# Mutating a minibinder against a dirigent protein

The target was a dirigent protein from Mesangiospermae.

Target sequence: MAPFKTSFTILAAFFSLTFLTTIKSETLFARELSAPDQFGLKTEKMTHLRFYLHDIVTAQHPTAVPVAQAATTNTSSTSFGLVLVIDDPLTVGPDLNSTLVGRAQGMFVMSSQSEVSLTMMMNLVFTEGAYKGSTLSVLAQNLVLKNPRELAIVGGTGVFRFARGYIQLRTHTINMTTLNAIVKYDAYALHY

Starting minibinder: MPVFEHEYDSDTAFADLFLEALRIGRRVARRELGEATDAFVRIDEYENPDGTITFIYTLTAINHRTGRTLIVAVIFRERPGSRRR

Backbone model:
């Protein structure tokens, strides 16, 4: 019997073993976890947060700034295509000097050709009180000219991990000269 | 403080009530204070015991030259039974 057949079989086993070893070393990407309660998935609770958002477009130090627009935005009756970046203070009362509880940070996009409508992509970042360091995440339509209007809560961090829920918005005050606005937020967060 | 009261049907758009309140308030401010005014609009919403909604629009107008102010209230009361099935 020729040694060549025995040598080829050993070489083929070597390549097969090397290939299988390489495949096994790449299996650490994911694993299924078996117990939801080890991640704090206990009985859900509903938290109600009320605060006032201050959208300051016209001032020495604005909290909302336009950063992009379409070529046709200036002739659109709904300002379609306008993008603003925001860093709006959140306060306990409607007065800007009332207690600060957080900031709304993200962007507003004028996203309808037929209505005054925002797509809002923002985090509600809590900086004071019992929820300091936690966030609620919002990806939602805002029909600005409705009272009330509803936003979706799509997630959160910290105390609000796995959060979902909704926010009811009501315009409290608008300055017709500057278009600066104060909006009452009633957030209803379902979380653990 | 001048106060104006109107009824509205439940299918009236919020924007239409806002624009009507603004029209009334600006007209009164122009007559009483003259031109070159700033206007702030505060919006209050109240649910009545029968489930109808009352809106109160408070317009504050200021004459820049004299410093005089005027507050105008416009109240919209939902007409009972105007809701559609």
């Amino acid at each position: 019997m020729a040694p060549f057949k025995t040598s080829f079989t050993i070489l083929a086993a070597f390549f097969s073993l090397t290939f299988l070893t390489t495949i096994k070393s790449e299996t650490l990407f994911a694993r299924e976890l078996s117990a939801p309660d080890q991640f704090g998935l206990k009985t859900e609770k509903m938290t109600h947060l009320r605060f006032y958002l201050h959208d300051i477009v016209t001032a020495q130090h604005p909290t909302a700034v336009p950063v992009a627009q379409a070529a046709t935005t200036n002739t659109s009756s709904t300002s379609f295509g306008l993008v603003l970046v925001i860093d709006d203070p959140l306060t306990v009362g409607p007065d800007l000097n009332s207690t600060l509880v957080g900031r709304a940070q993200g962007m507003f996009v004028m996203s309808s050709q037929s209505e005054v409508s925002l797509t809002m992509m923002m985090n509600l970042v809590f900086t004071e009180g019992a929820y300091k360091g936690s966030t609620l995440s919002v990806l939602a339509q805002n029909l600005v000219l409705k009272n009330p209007r509803e936003l979706a809560i799509v997630g959160g961090t910290g105390v609000f991990r796995f959060a979902r829920g909704y926010i009811q918005l009501r315009t409290h005050t608008i300055n017709m000269t500057t278009l600066n606005a104060i909006v009452k937020y009633d957030a209803y967060a379902l979380h653990y | 403080m001048p106060v104006f009261e109107h009824e509205y049907d439940s299918d009236t758009a919020f924007a239409d009530l806002f624009l009507e309140a603004l029209r009334i308030g600006r007209r009164v401010a122009r007559r009483e204070l003259g031109e070159a005014t700033d206007a702030f609009v505060r919006i209050d919403e109240y649910e009545n015991p029968d489930g109808t909604i009352t809106f109160i629009y408070t317009l504050t107008a200021i004459n820049h030259r004299t410093g005089r102010t005027l507050i105008v209230a416009v109240i919209f009361r939902e007409r009972p039974g105007s809701r559609r099935r």

All structures and outcomes were computed rather than measured, with each mutation judged by how a model scored the interface.

## F14T

F14T was predicted to bind more tightly than the starting design and became the parent. The model had been unable to place the starting binder with confidence, but now Thr14, in the binder's first helix, formed a hydrogen bond to the backbone of target Asn147. A small hydroxyl-bearing side chain probably suited this target loop better than a bulky ring with no such bond to offer.

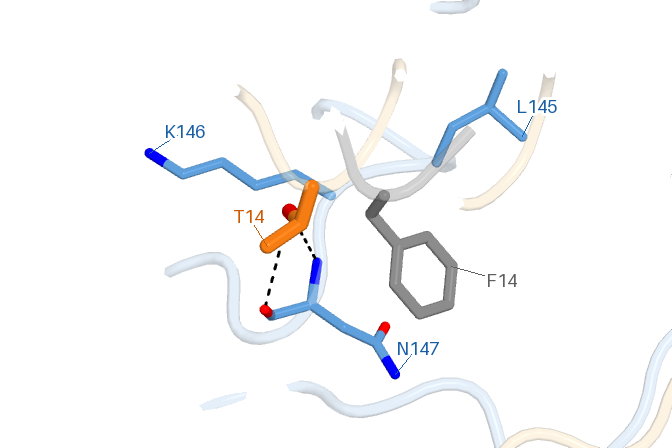
F14T beside target Leu145, Lys146 and Asn147, with the old side chain in gray, the new one in orange and target residues in blue. Dashes in these pictures mark polar contacts in a single prediction; a bond that most other predictions lack is treated as absent in the text.

## T37R+D38N+I43H

T37R+D38N+I43H was far inferior by the score and was discarded. In the parent, all three positions lay in the binder's second strand. Thr37 and Asp38 hydrogen-bonded to target Thr177, while Ile43 rested against target Thr171 and paired its backbone with His172. The mutant had no reliable docking position, and the damage could not be assigned to any one mutation.

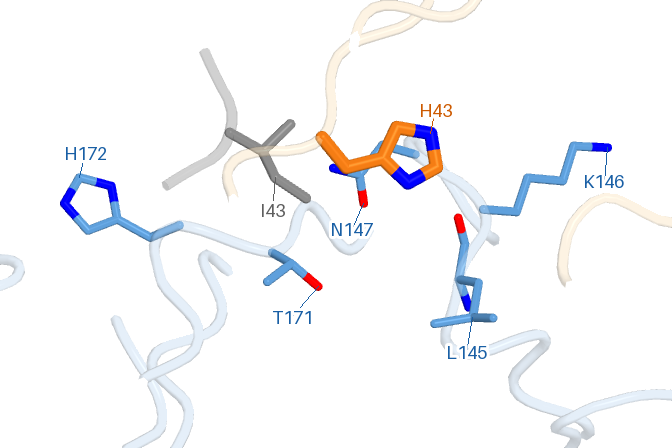
I43H with target Leu145, Lys146, Asn147, Thr171 and His172.

## I43A

I43A alone was predicted to bind much more weakly, so Ile43 stayed. Again the model found no convincing placement. Alanine can make the same backbone hydrogen bond to target His172, which suggested that the isoleucine side chain itself mattered, through its contact with target Thr171, its preference for strand geometry, or both.

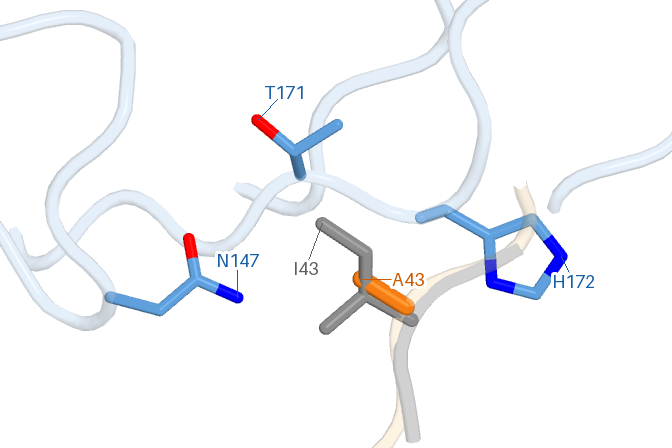
I43A laid onto the parent's pose, with target Asn147, Thr171 and His172.

## A15M+R42T

Predicted binding was greatly reduced by A15M+R42T, and neither mutation was kept. Binder Ala15 had sat against target Leu145, and binder Arg42 against target Thr173, but the mutant complex was too uncertain to interpret. Methionine may have been too large for the space between the helix and the target loop, although the loss of the arginine could also have contributed.

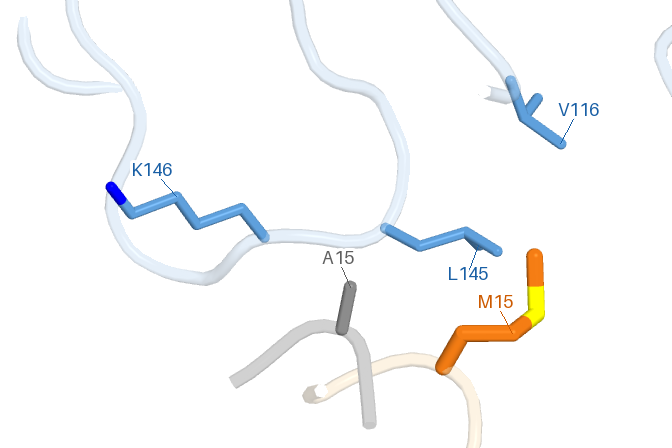
A15M with target Val116, Leu145 and Lys146.

## R26I

R26I left predicted binding essentially unchanged and was not carried forward. Arg26, in the binder's helix, had only grazed target Met176, and isoleucine made no consistent contact. Elsewhere, binder Val41 gained contact with target Met176 while binder Arg42 lost target Thr173. Position 26 appeared peripheral enough to accept very different chemistry.

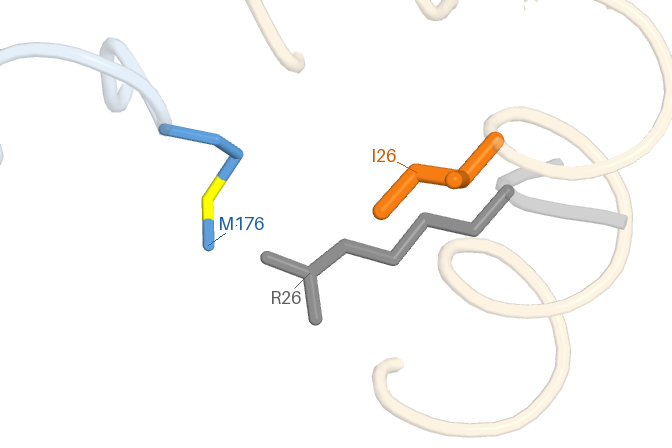
R26I with target Met176.

## T37Y+A39M

T37Y+A39M was expected to help, and this mutant became the parent. Binder Tyr37 only brushed target Thr177, where threonine had made a backbone hydrogen bond. Binder Met39 kept the backbone pairing with target Met176 but lost alanine's packing against it. Binder Val41 picked up contact with that methionine, while binder Phe40 and Arg42 lost theirs with target Thr173. These changes did not readily explain the improvement.

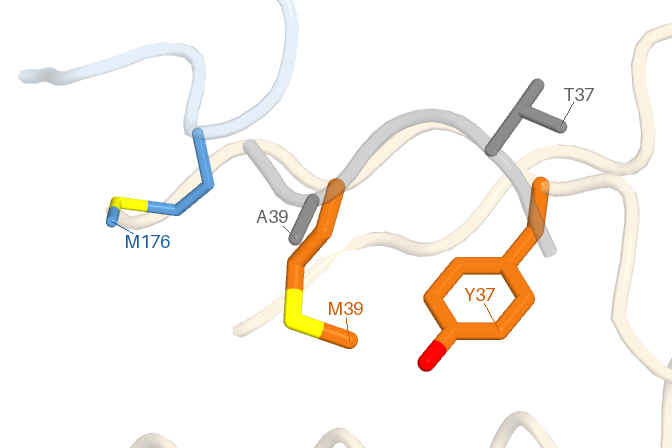
A39M and T37Y with target Met176.

## D38E

Predicted binding improved with D38E, which was retained. Binder Asp38 had touched and hydrogen-bonded to target Thr177. Glutamate still lay against that residue but also contacted target Asn175 and made its hydrogen bond there, while binder Met39 gained a backbone hydrogen bond to target Thr177. The extra methylene probably let the carboxylate reach a better partner on the target strand.

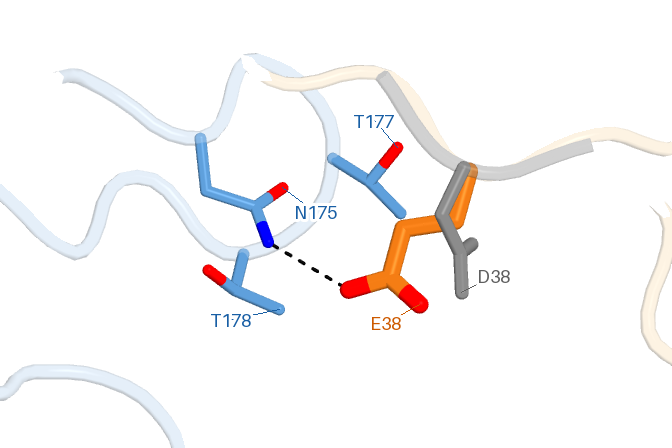
D38E with target Asn175, Thr177 and Thr178.

## I43M

I43M was predicted to be harmful and was rejected. Methionine preserved both the contact with target Thr171 and the backbone bond to His172, although binder Leu19 lost its contact with target Leu145. Taken with the alanine result, this suggested that hydrophobicity alone was insufficient. The stiff, beta-branched isoleucine may have held the strand and its surroundings in a better arrangement.

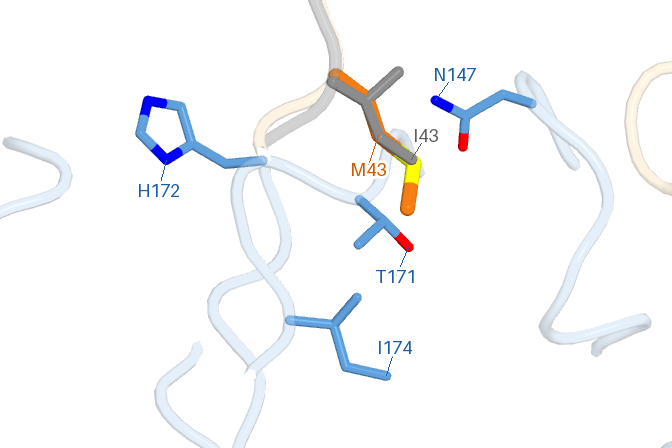
I43M with target Asn147, Thr171, His172 and Ile174.

## E45A

E45A was predicted to bind more weakly, and the parent kept its glutamate. Glu45, farther along the binder's second strand, had lain against target Arg170 and formed a salt bridge with it. Alanine, short and uncharged, made no lasting contact, so the loss of that interaction was the simplest explanation.

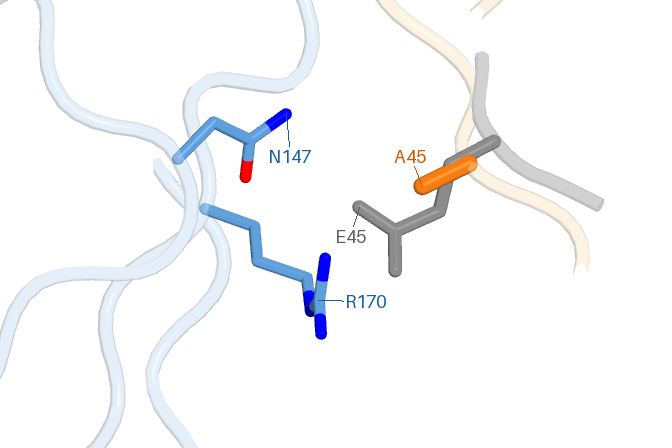
E45A with target Asn147 and Arg170.

## E38M

E38M was inferior by the score and was set aside. Methionine covered target Asn175 and Thr177 as glutamate had, but the hydrogen bond to Asn175 disappeared. Renewed contact between binder Arg42 and target Thr173 did not compensate. Position 38 therefore seemed to need both reach and a polar tip, with aspartate lacking the first and methionine the second.

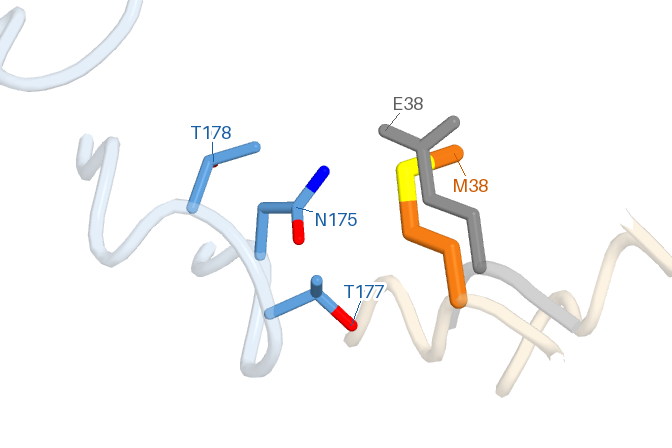
E38M with target Asn175, Thr177 and Thr178.

## R26Y+F40I

R26Y+F40I was predicted to be helpful, and both mutations entered the parent. Binder Tyr26 skimmed target Met176 much as arginine had, and binder Ile40 took over phenylalanine's contact with target Asn175. The new feature was packing between binder Met39 and target Met176. A strand-favoring isoleucine might have settled its neighbor into place, but its effect was not separated from that of the tyrosine.

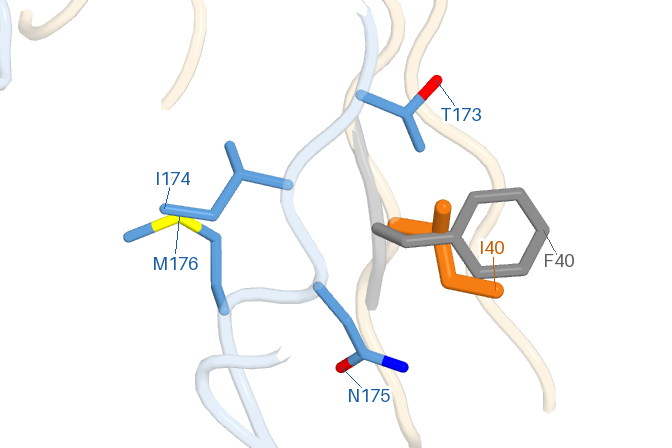
F40I with target Thr173, Ile174, Asn175 and Met176.

## V41T+F55S

V41T+F55S was expected to hurt and went no further. Binder Thr41 maintained the backbone bond to target Ile174 but lost valine's contact with Met176. Serine at binder position 55, in the third strand, gave up phenylalanine's faint contact with target Asn147, and binder Glu45 no longer packed against target Arg170. Both mutations traded hydrophobic surface for a hydroxyl, and either could have been responsible.

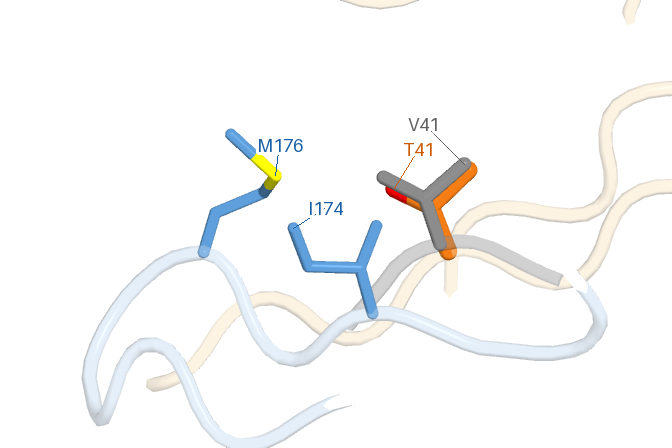
V41T with target Ile174 and Met176.

## A13D+Y37T+F55W

The mutant A13D+Y37T+F55W was predicted to bind more tightly and replaced the parent. Where binder Phe55 had scarcely reached target Asn147, tryptophan lay against both Asn147 and Pro148. Asp13, in a binder loop, made a marginal new contact with target Lys146, and the restored Thr37 touched target Thr177 as lightly as tyrosine had. Aromatic rings often pack well against proline, making tryptophan a plausible contributor, though none of the three mutations was tested alone.

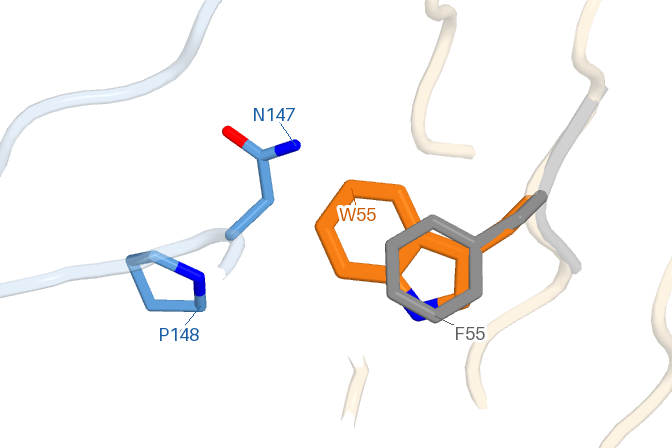
F55W with target Asn147 and Pro148.

## E7L+M39P+W55P

E7L+M39P+W55P sharply reduced predicted binding and was dropped. Binder position 7 had no stable target contact before or after, whereas Pro55 lost the packing against target Asn147 and Pro148. Binder Pro39 retained its packing and backbone bond with target Met176 but lost the bond to Thr177. Next door, Glu38 exchanged its hydrogen bond to target Asn175 for a backbone bond to Thr177. Proline lacks an amide hydrogen and fits poorly within strands, so backbone distortion may have compounded these losses.

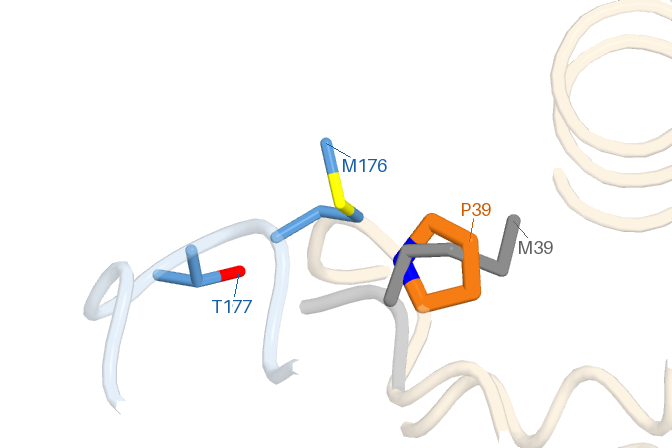
M39P with target Met176 and Thr177.

## M39V+R42Q

M39V+R42Q was predicted to be harmless but offered no clear gain, so the parent stood. Binder Val39 reproduced methionine's contacts with target Met176 and Thr177, as might be expected of a position working largely through its backbone. Binder Gln42, like arginine, only grazed target His172 and Thr173. This tolerance cast more suspicion on A15M in the earlier A15M+R42T mutant, although both the parent and the replacement at 42 differed.

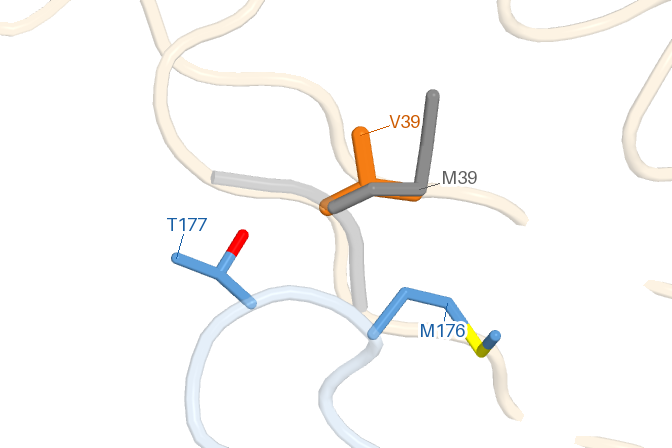
M39V with target Met176 and Thr177.

## F18W+L19F

F18W+L19F was predicted to bind more weakly and was not adopted. Binder Trp18 still met target Leu145, Ile174 and Met176, binder Phe19 still met target Leu145, and binder Thr37 even gained a backbone hydrogen bond to target Thr177. The contacts thus gave no clear reason for the decline. The larger side chains may have crowded a hydrophobic patch that was already well filled.

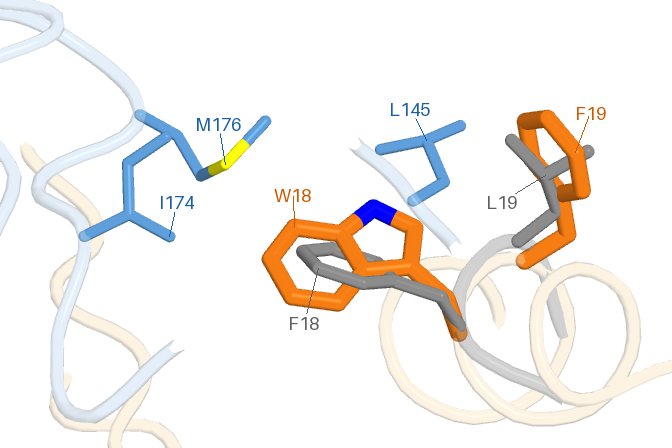
F18W and L19F with target Leu145, Ile174 and Met176.

## The resulting design and the target's preferences

The best design was the parent established by A13D+Y37T+F55W. It differed from the start by A13D+F14T+R26Y+D38E+A39M+F40I+F55W, was far superior to it by the score, and had a confidently predicted interface.

Final sequence: MPVFEHEYDSDTDTADLFLEALRIGYRVARRELGEATEMIVRIDEYENPDGTITWIYTLTAINHRTGRTLIVAVIFRERPGSRRR

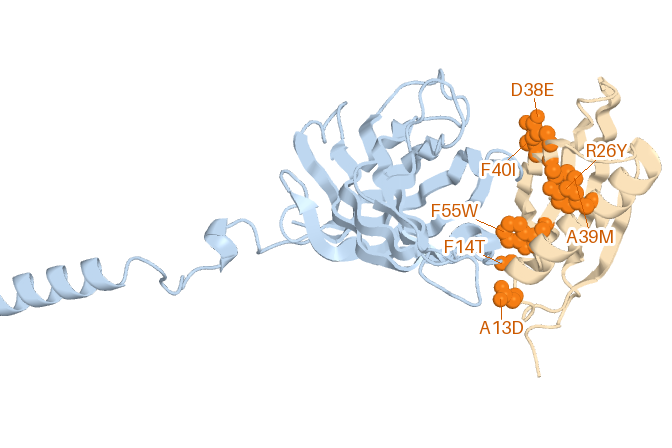
The whole final complex, with the target in pale blue, the binder in pale orange and side chains that differ from the start as orange spheres.

The predictions favored a binder that laid a strand alongside the target's, with the backbones of binder positions 39, 41 and 43 bonded to target Met176, Ile174 and His172, respectively. Along this strand they favored beta-branched hydrophobic residues, most clearly Ile43 against target Thr171, and less certainly Val41 and Ile40. Glutamates served on either side, with binder Glu38 hydrogen-bonding to target Asn175 and binder Glu45 pairing with target Arg170.

Beside the strand, the favored helix presented Ala15, Phe18, Leu19 and Leu22 to the hydrophobic patch of target Leu145, Ile174 and Met176. The adjoining target loop was best met by a small polar Thr14, bonded to the backbone of target Asn147, and probably by a broad aromatic Trp55 over target Asn147 and Pro148. Binder positions 26 and 42 tolerated some variation, and 39 accepted methionine or valine.

The predictions disfavored phenylalanine at binder position 14, alanine or methionine at 43, and nonpolar replacements for either glutamate. On the less direct evidence of combined mutations, they also argued against enlarging the helix residues that faced the patch, making positions 41 and 55 polar, and putting proline in the contacting strands.